Substitutions in a nanobody against the protease Prp

The target is the ribosomal processing cysteine protease Prp from Lactobacillaceae.

Target sequence: MIKAIFFQDQNSNFSSFSITGHAESGPYGQDIVCAAVSGLSITIINGLKDIANDNPQVIIDEDNGGLMKVDKLSSQHDTQILLETFYNGIADMAESYPKNLTLKLKTQ

Starting nanobody, numbered sequentially along the chain: QVQLQESGGGLVQPGGSLRLSCAASGTDIDKNLMGWYRQAPGKERELVASIASNGYANYAESVEGRFTISRDNVKNTLYLQMNSLKPEDTAMYYCRDYRSSSWGQGTQVTVSS

The two are predicted to dock like this:
């Protein structure tokens, strides 16, 4: 089970996100969902750095099924557009693969 | 120019129900991440429920199972159905388009015996 959690600050801007379980072996469809989530995550992190000129804090721990945590997202427009795009992509996957991926949105 | 107008708040007894409405103009709510937020006196604003463009909904743990977010794309209106209301649900409620840069005036919900 892949778990994606996004956090908003007091102005509803995305401030961080975490993904766990993307390195787990699992039932049919798990590998496809893991690959899609990992590819999208890497693409978004690179876009934050290279296109939006943001400087997120990235923590990756591959133990215990995997952890990716991205903190210190800025409120700038280009960052927030990328994060909305990312959130929508994860939401589409969670709707299509509810047994493999859950998505939560919380206030920090 | 985006305008969001909340309505449907009021005074209700514990266990009662309310339905909040958010009429939108200048934006198309079916293409945006939309949310309901609340702020009680002396507390920070919190997300209560959200709905993604594909209809994927999220809820705060404190309201899960009691509140339902929905939208009517023809009327361009976002809704929050609030059931089994508790005194701790007392707050000013706001709707928001994620891309919006400002908060509206909100609608007051008061749950008191």
């Amino acid at each position: 089970m892949i778990k994606a959690i996004f956090f908003q600050d007091q102005n509803s801007n995305f401030s961080s996100f975490s993904i766990t379980g993307h390195a787990e072996s699992g039932p049919y469809g798990q590998d496809i969902v893991c690959a899609a989530v990992s590819g999208l995550s890497i693409t978004i992190i690179n876009g934050l750095k290279d296109i939006a000129n943001d400087n997120p804090q990235v923590i990756i721990d591959e133990d215990n099924g995997g952890l990716m945590k991205v903190d210190k997202l800025s409120s700038q427009h280009d960052t927030q557009i990328l994060l909305e795009t990312f959130y929508n992509g994860i939401a589409d996957m969670a709707e299509s693969y509810p047994k493999n991926l859950t998505l939560k949105l919380k206030t920090q | 120019q985006v305008q969001l107008q909340e309505s449907g708040g009021g005074l209700v007894q514990p266990g009662g129900s309310l339905r909040l409405s958010c009429a939108a103009s200048g934006t198309d709510i079916d293409k945006n991440l939309m949310g309901w937020y609340r702020q009680a006196p002396g507390k920070e604003r919190e997300l209560v429920a959200s709905i993604a463009s594909n209809g994927y909904a999220n809820y705060a743990e404190s309201v899960e199972g009691r509140f339902t977010i929905s939208r009517d794309n023809v009327k361009n209106t976002l809704y929050l159905q609030m059931n089994s209301l508790k005194p701790e649900d007392t707050a000013m409620y706001y709707c928001r388009d994620y891309r919006s840069s400002s908060w509206g005036q909100g609608t007051q919900v008061t749950v008191s015996s």

All structures and binding changes here are computational predictions rather than measurements.

Problem 1. Nanobody Leu33 in CDR1 rests against target Tyr87, while Tyr98 in CDR3 lies against target Phe14 and Glu84 and hydrogen-bonds to Gln80. What do p.Leu33Met and p.Tyr98Thr do together?

Solution. The mutant ranks lower, so the starting design remains the running best. Methionine reaches target Phe14 and Leu105 as well as Tyr87, but threonine only grazes Gln8, Ser12 and Glu84. The loss at position 98 may outweigh the gain at 33, though neither substitution is tested alone.

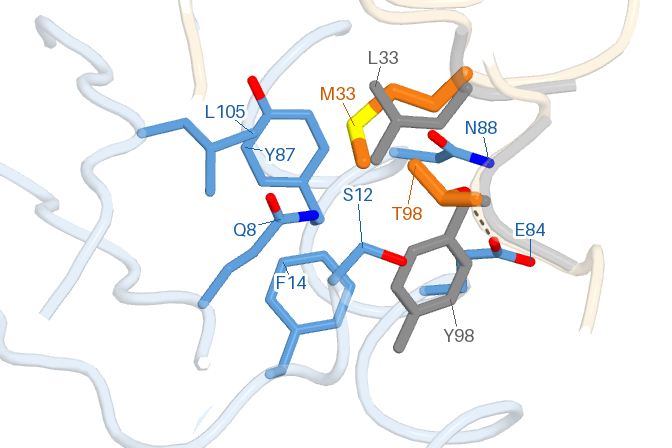
Substitutions p.Leu33Met and p.Tyr98Thr, with old side chains gray, new ones orange, and target residues including Phe14, Glu84 and Tyr87 blue. Here and below, any dashes link polar atoms that lie close in one sampled model; only those that persist from model to model count as bonds in the text.

Problem 2. In CDR2, nanobody Tyr56 lies against target Ala91, Ala94, Glu95 and Leu103 and hydrogen-bonds to the Leu103 backbone. Nanobody Tyr59 just brushes target Lys104. How does p.Tyr56Lys with p.Tyr59Ser fare?

Solution. The pair is predicted to be severely damaging, and the mutant cannot be placed reliably on the target. Position 56 is the likelier cause, since it has much more contact to lose.

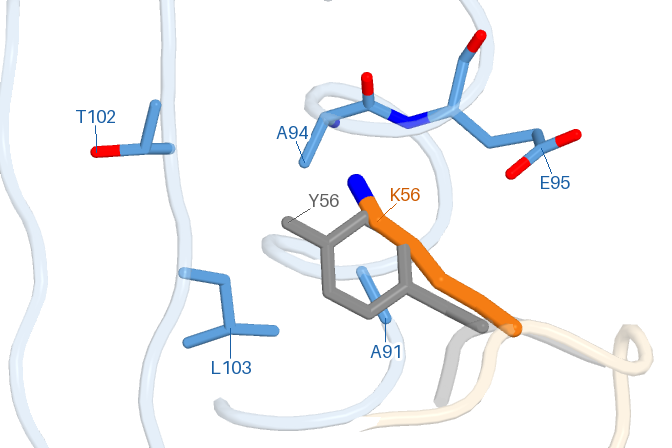
Substitution p.Tyr56Lys, overlaid on the earlier design's pose, near target Ala91, Glu95 and Leu103.

Problem 3. What if p.Tyr56Lys comes alone, removing the same ring from target Ala91, Ala94, Glu95 and Leu103?

Solution. This mutant ranks far lower, with no dependable binding geometry, so the lysine is enough to do the harm. A flexible, charged chain probably cannot replace a flat ring against the target's alanines and leucine, even with acidic Glu95 nearby.

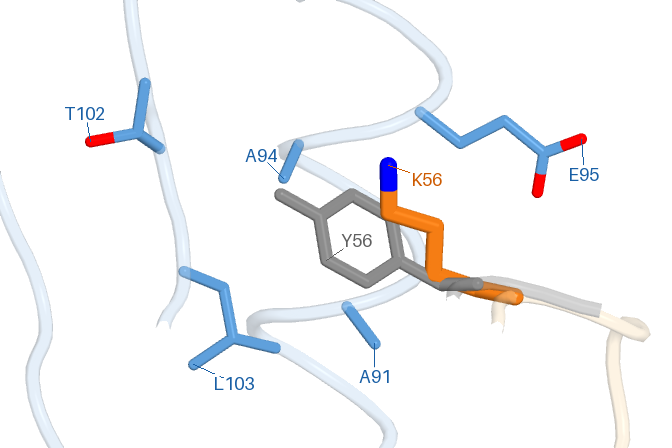
Substitution p.Tyr56Lys beside target Ala91, Ala94, Glu95 and Leu103.

Problem 4. In CDR1, nanobody Asn32 skims target Glu84, and its neighbor Leu33 leans on target Tyr87. What follows from p.Asn32Ser and p.Leu33Val?

Solution. Binding is predicted to weaken greatly, and the complex becomes uncertain. The shorter, branched valine may fail to reach target Tyr87, but the serine could also contribute.

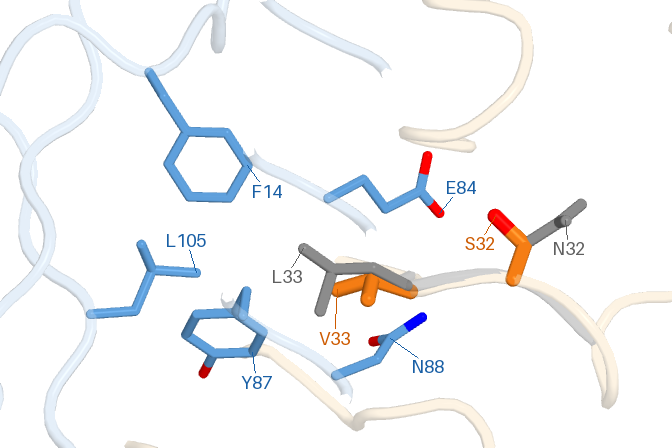
Substitutions p.Asn32Ser and p.Leu33Val on the earlier pose, near target Glu84 and Tyr87.

Problem 5. Nanobody Ala52 in CDR2 lightly touches target Tyr87, Asn88 and Ala91, and nanobody Ser53 grazes that same Asn88. How do p.Ala52Gly and p.Ser53Asn compare with the running best?

Solution. They come out far behind in the prediction, without a trustworthy placement. Such faint original contacts do not explain the drop, although glycine might loosen the loop.

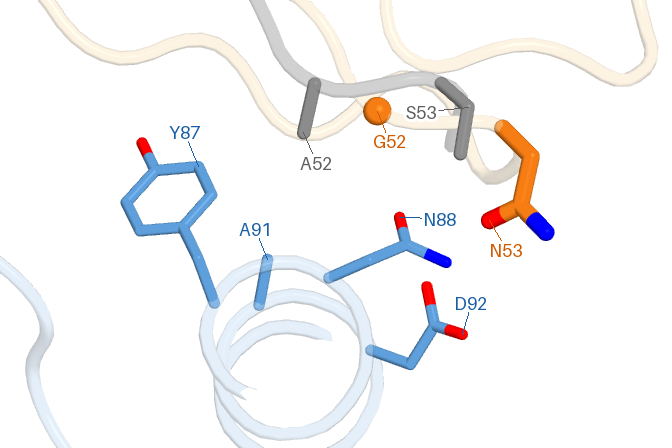
Substitutions p.Ala52Gly and p.Ser53Asn beside target Tyr87, Asn88, Ala91 and Asp92.

Problem 6. Nanobody Ser53 sits at the edge of target Asn88, while nanobody Tyr56 covers the target helix at Ala91, Ala94 and Glu95. What is the effect of p.Ser53Asn with p.Tyr56Glu?

Solution. The combination is predicted to diminish binding sharply, and no clear arrangement emerges. Glutamate removes the ring and may repel target Glu95, but its share cannot be separated from the asparagine's.

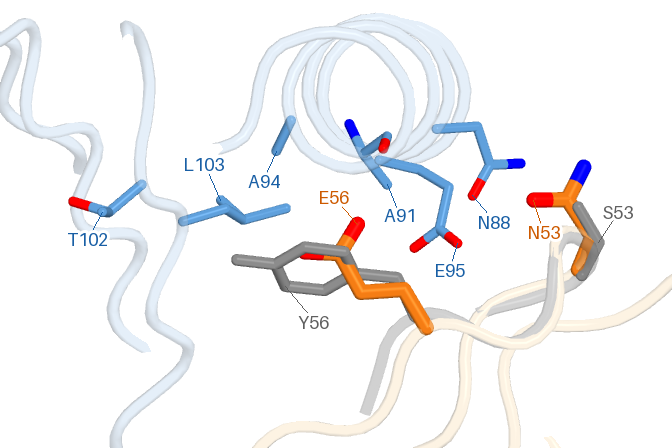
Substitutions p.Ser53Asn and p.Tyr56Glu on the earlier pose, near target Asn88, Ala94 and Glu95.

Problem 7. Nanobody Asn32 makes only glancing contact with target Glu84. What does p.Asn32His do?

Solution. It is predicted to be advantageous, and His32 is carried forward in the new running best. Histidine also only skims target Glu84, so its direct contacts do not explain the gain.

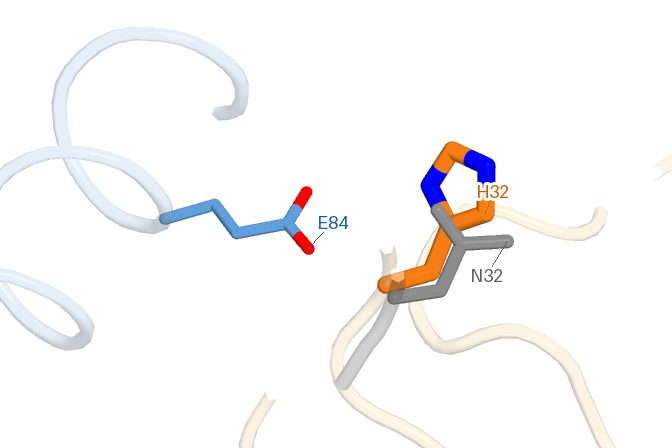
Substitution p.Asn32His beside target Glu84.

Problem 8. In the running best, nanobody Leu33 meets target Tyr87 and Leu105, and its backbone hydrogen-bonds to Glu84. Nanobody Tyr98 lies against target Ser12, Phe14 and Glu84, bonding to Gln80 and, through its backbone, to Ser12. How do p.Leu33His and p.Tyr98Ser fare?

Solution. The mutant ranks far lower, and its position on the target is unresolved. A polar histidine and a small serine plausibly cover this partly hydrophobic surface poorly, and either could be responsible.

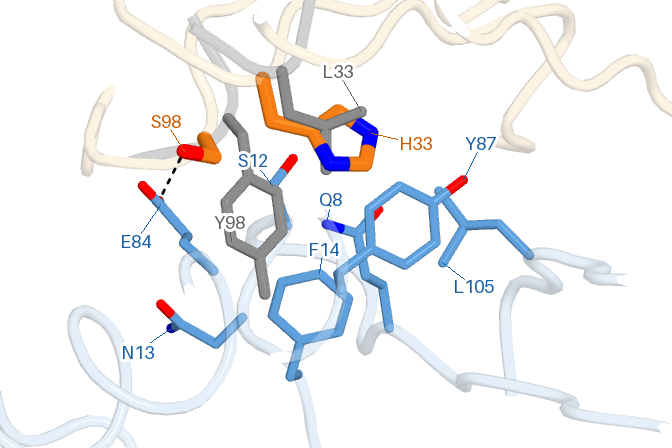
Substitutions p.Leu33His and p.Tyr98Ser among target Phe14, Glu84, Tyr87 and Leu105.

Problem 9. Nanobody Ser50 brushes target Tyr87 and Leu105. Also in CDR2, Asn58 hydrogen-bonds to target Tyr87 and the backbone of Leu103 and Leu105, and rests against Lys104 and Leu105. What happens with p.Ser50Gly and p.Asn58Gly?

Solution. Predicted binding weakens greatly, leaving no reliable complex. Glycine has no amide side chain to bond with the target strand, and the paired glycines may also make CDR2 too flexible.

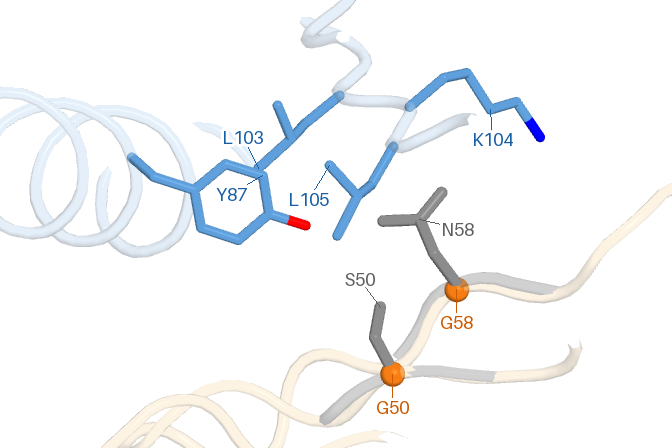
Substitutions p.Ser50Gly and p.Asn58Gly on the earlier pose, near target Tyr87, Leu103, Lys104 and Leu105.

Problem 10. Nanobody Ser53 scarcely reaches target Asn88. What comes of p.Ser53Arg?

Solution. It is predicted to be tolerated, ranking about level with the running best, and is not kept. Arginine lies against target Asn88 and forms a salt bridge with Asp92. The cost of immobilizing a long side chain and stripping its water may offset those contacts.

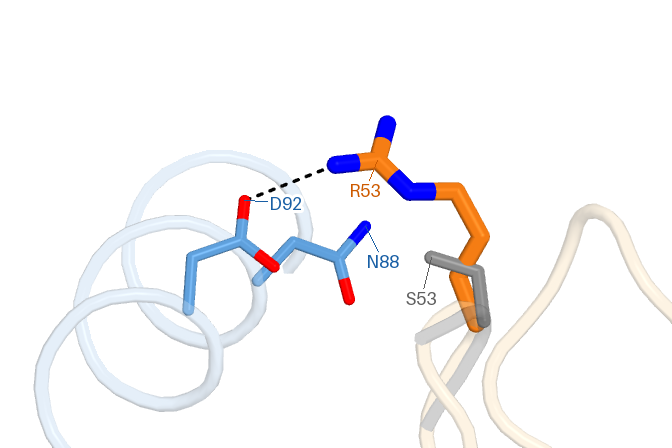
Substitution p.Ser53Arg beside target Asn88 and Asp92.

Problem 11. Nanobody Tyr56 fits against target Ala91, Ala94, Glu95 and Leu103, bonding to the Leu103 backbone. How does p.Tyr56Trp compare?

Solution. Tryptophan comes out far behind in the prediction, with no convincing placement. Being aromatic is evidently not enough: the larger ring may not fit, and it lacks tyrosine's hydroxyl.

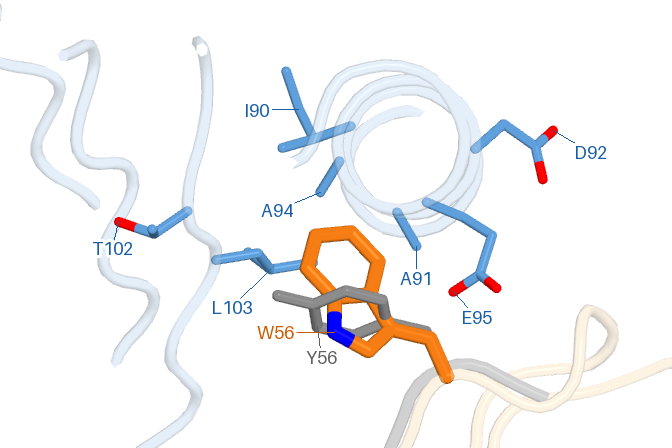
Substitution p.Tyr56Trp on the earlier pose, near target Ala91, Ala94, Glu95 and Leu103.

Problem 12. Nanobody Ser50 lightly contacts target Tyr87 and Leu105, while nanobody Tyr56 spans the target's Ala91 helix and Leu103 strand. What do p.Ser50Trp and p.Tyr56His do?

Solution. Together they are predicted to be highly damaging, and the binding geometry is uncertain. Tryptophan may crowd the space that serine occupies, while histidine may fall short of tyrosine's reach.

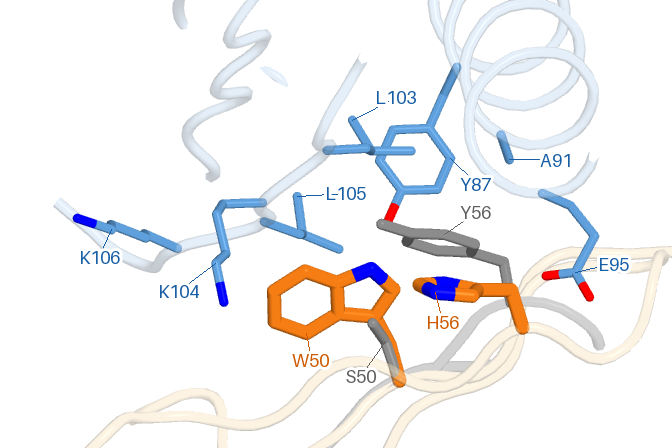
Substitutions p.Ser50Trp and p.Tyr56His on the earlier pose, near target Tyr87, Ala91 and Leu105.

Problem 13. Nanobody Asn54 in CDR2 hydrogen-bonds to target Asp92 and the Ala91 backbone, and nanobody Tyr98 covers target Ser12, Phe14 and Glu84. What follows from p.Asn54Ile with p.Tyr98Lys?

Solution. The mutant ranks far lower and has no well-defined position on the target. Isoleucine may put nonpolar bulk against target Asp92, or lysine may bring an unwelcome charge beside Phe14.

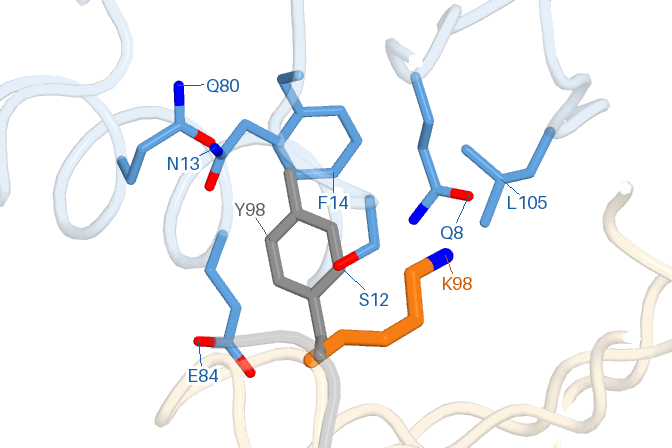
Substitution p.Tyr98Lys on the earlier pose, near target Ser12, Phe14 and Glu84.

Problem 14. Besides their ring contacts, nanobody Tyr56 hydrogen-bonds to the target's Leu103 backbone, and nanobody Tyr98 to target Gln80. What is the effect of p.Tyr56Thr and p.Tyr98Phe?

Solution. The pair is predicted to diminish binding greatly, and no new contacts can be assigned reliably. Phenylalanine loses only a hydroxyl, so the missing ring at the sensitive position 56 is the likelier cause.

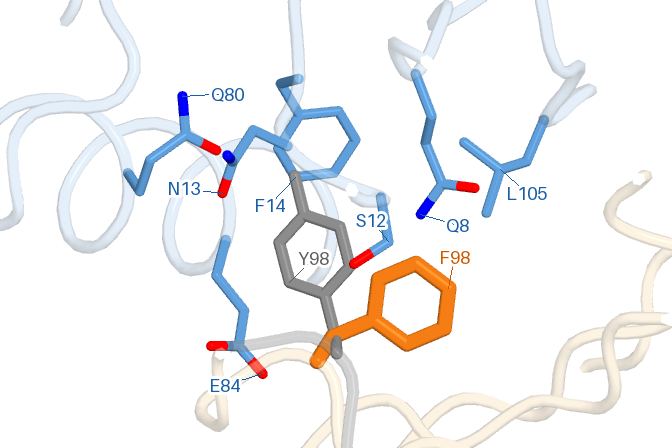
Substitution p.Tyr98Phe on the earlier pose, near target Phe14, Gln80 and Glu84.

Problem 15. Nanobody Tyr56 lies along target Ala91, Ala94, Glu95 and Leu103. How does p.Tyr56Pro fare?

Solution. Proline ranks far lower, yielding no credible complex. It probably cannot span the surface that tyrosine covers, and it may distort the nanobody backbone too.

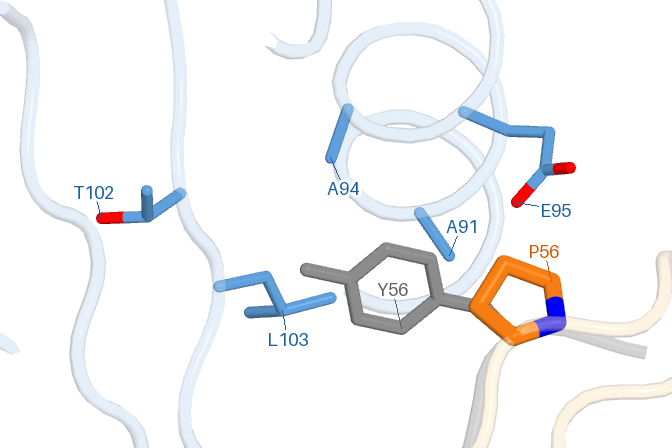
Substitution p.Tyr56Pro on the earlier pose, near target Ala91, Ala94, Glu95 and Leu103.

Problem 16. Nanobody Asn54 bonds to target Asp92 and the Ala91 backbone, while nanobody Tyr98 contacts target Ser12, Phe14, Gln80 and Glu84. What happens with p.Asn54Gly and p.Tyr98Gln?

Solution. The pair is predicted to boost binding greatly, and both substitutions join His32 in the running best. Gln98 hydrogen-bonds to target Gln8 and the Ser12 backbone while staying against Phe14 and Glu84. Gly54 gives up the asparagine's bonds and merely grazes target Asp92. Elsewhere, nanobody Leu33 settles against target Glu84, and nanobody Trp103 against target Ser12. Glutamine may offer the reach and neutral hydrogen-bonding tip that suit this spot, and glycine may ease the CDR2 turn, but neither can be credited alone.

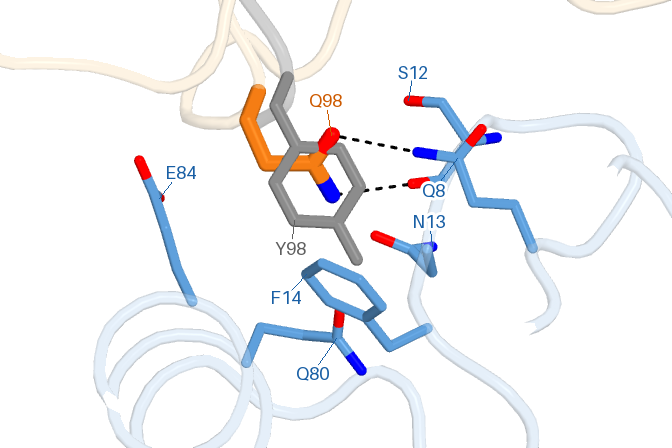
Substitution p.Tyr98Gln among target Gln8, Ser12, Phe14 and Glu84.

Problem 17. Nanobody Tyr59 has only marginal contact with target Lys104. What does p.Tyr59Asp do?

Solution. The mutant comes out about even in the prediction, so the running best keeps Tyr59. Aspartate likewise just brushes target Lys104. Nanobody Glu64 loses its salt bridge to that lysine, while nanobody Leu33 gains contact with target Leu105, and these shifts may cancel.

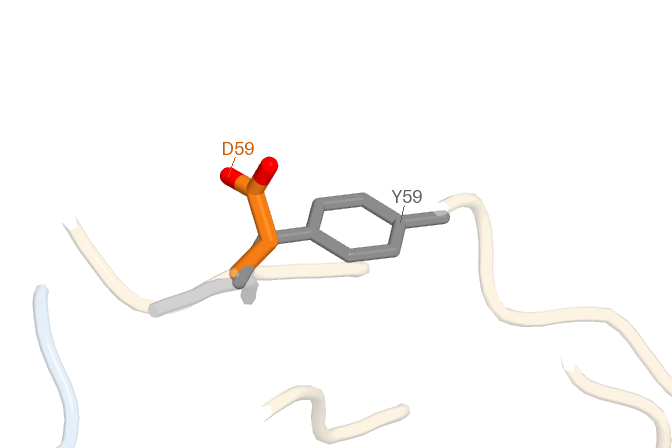
Substitution p.Tyr59Asp, with no target residue close enough to be drawn.

The best design overall carries p.Asn32His, p.Asn54Gly and p.Tyr98Gln, and it ranks far higher than the start in the prediction.

Its sequence is: QVQLQESGGGLVQPGGSLRLSCAASGTDIDKHLMGWYRQAPGKERELVASIASGGYANYAESVEGRFTISRDNVKNTLYLQMNSLKPEDTAMYYCRDQRSSSWGQGTQVTVSS

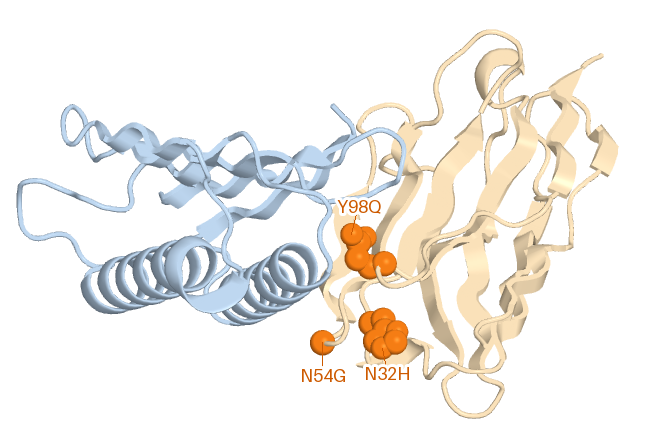
The whole final complex, with the target pale blue, the nanobody pale orange, and side chains that differ from the start as orange spheres.

The predictions favor a binder that covers the target helix from Glu84 to Glu95, the strand from Leu103 to Thr107, and the segment from Gln8 to Phe14. The clearest preference is for tyrosine at nanobody position 56, against target Ala91, Ala94, Glu95 and Leu103. Lysine, tryptophan and proline there each rank far lower alone, as do pairs containing glutamate, histidine or threonine.

On the evidence of paired substitutions, the predictions also favor a hydrophobic leucine at nanobody position 33, against target Phe14, Glu84 and Tyr87, and asparagine at 58, bonding to target Tyr87 and the Leu103 backbone. They favor glutamine's neutral amide at nanobody position 98 together with glycine at 54. Histidine at 32 helps on its own, for reasons the contacts leave open.

Around this core, nanobody Arg99 and Glu64 form salt bridges with target Glu84 and Lys104, respectively. Nanobody Tyr37, Glu44, Arg45, Arg96 and Trp103 hold the target from Gln8 to Ser12, and nanobody Leu47 meets target Leu105 and Thr107, though alternatives at these positions are untested. The predictions offer no clear reward for adding charge at nanobody positions 53 or 59, and they argue against replacing Tyr56 or disturbing Leu33 and Asn58.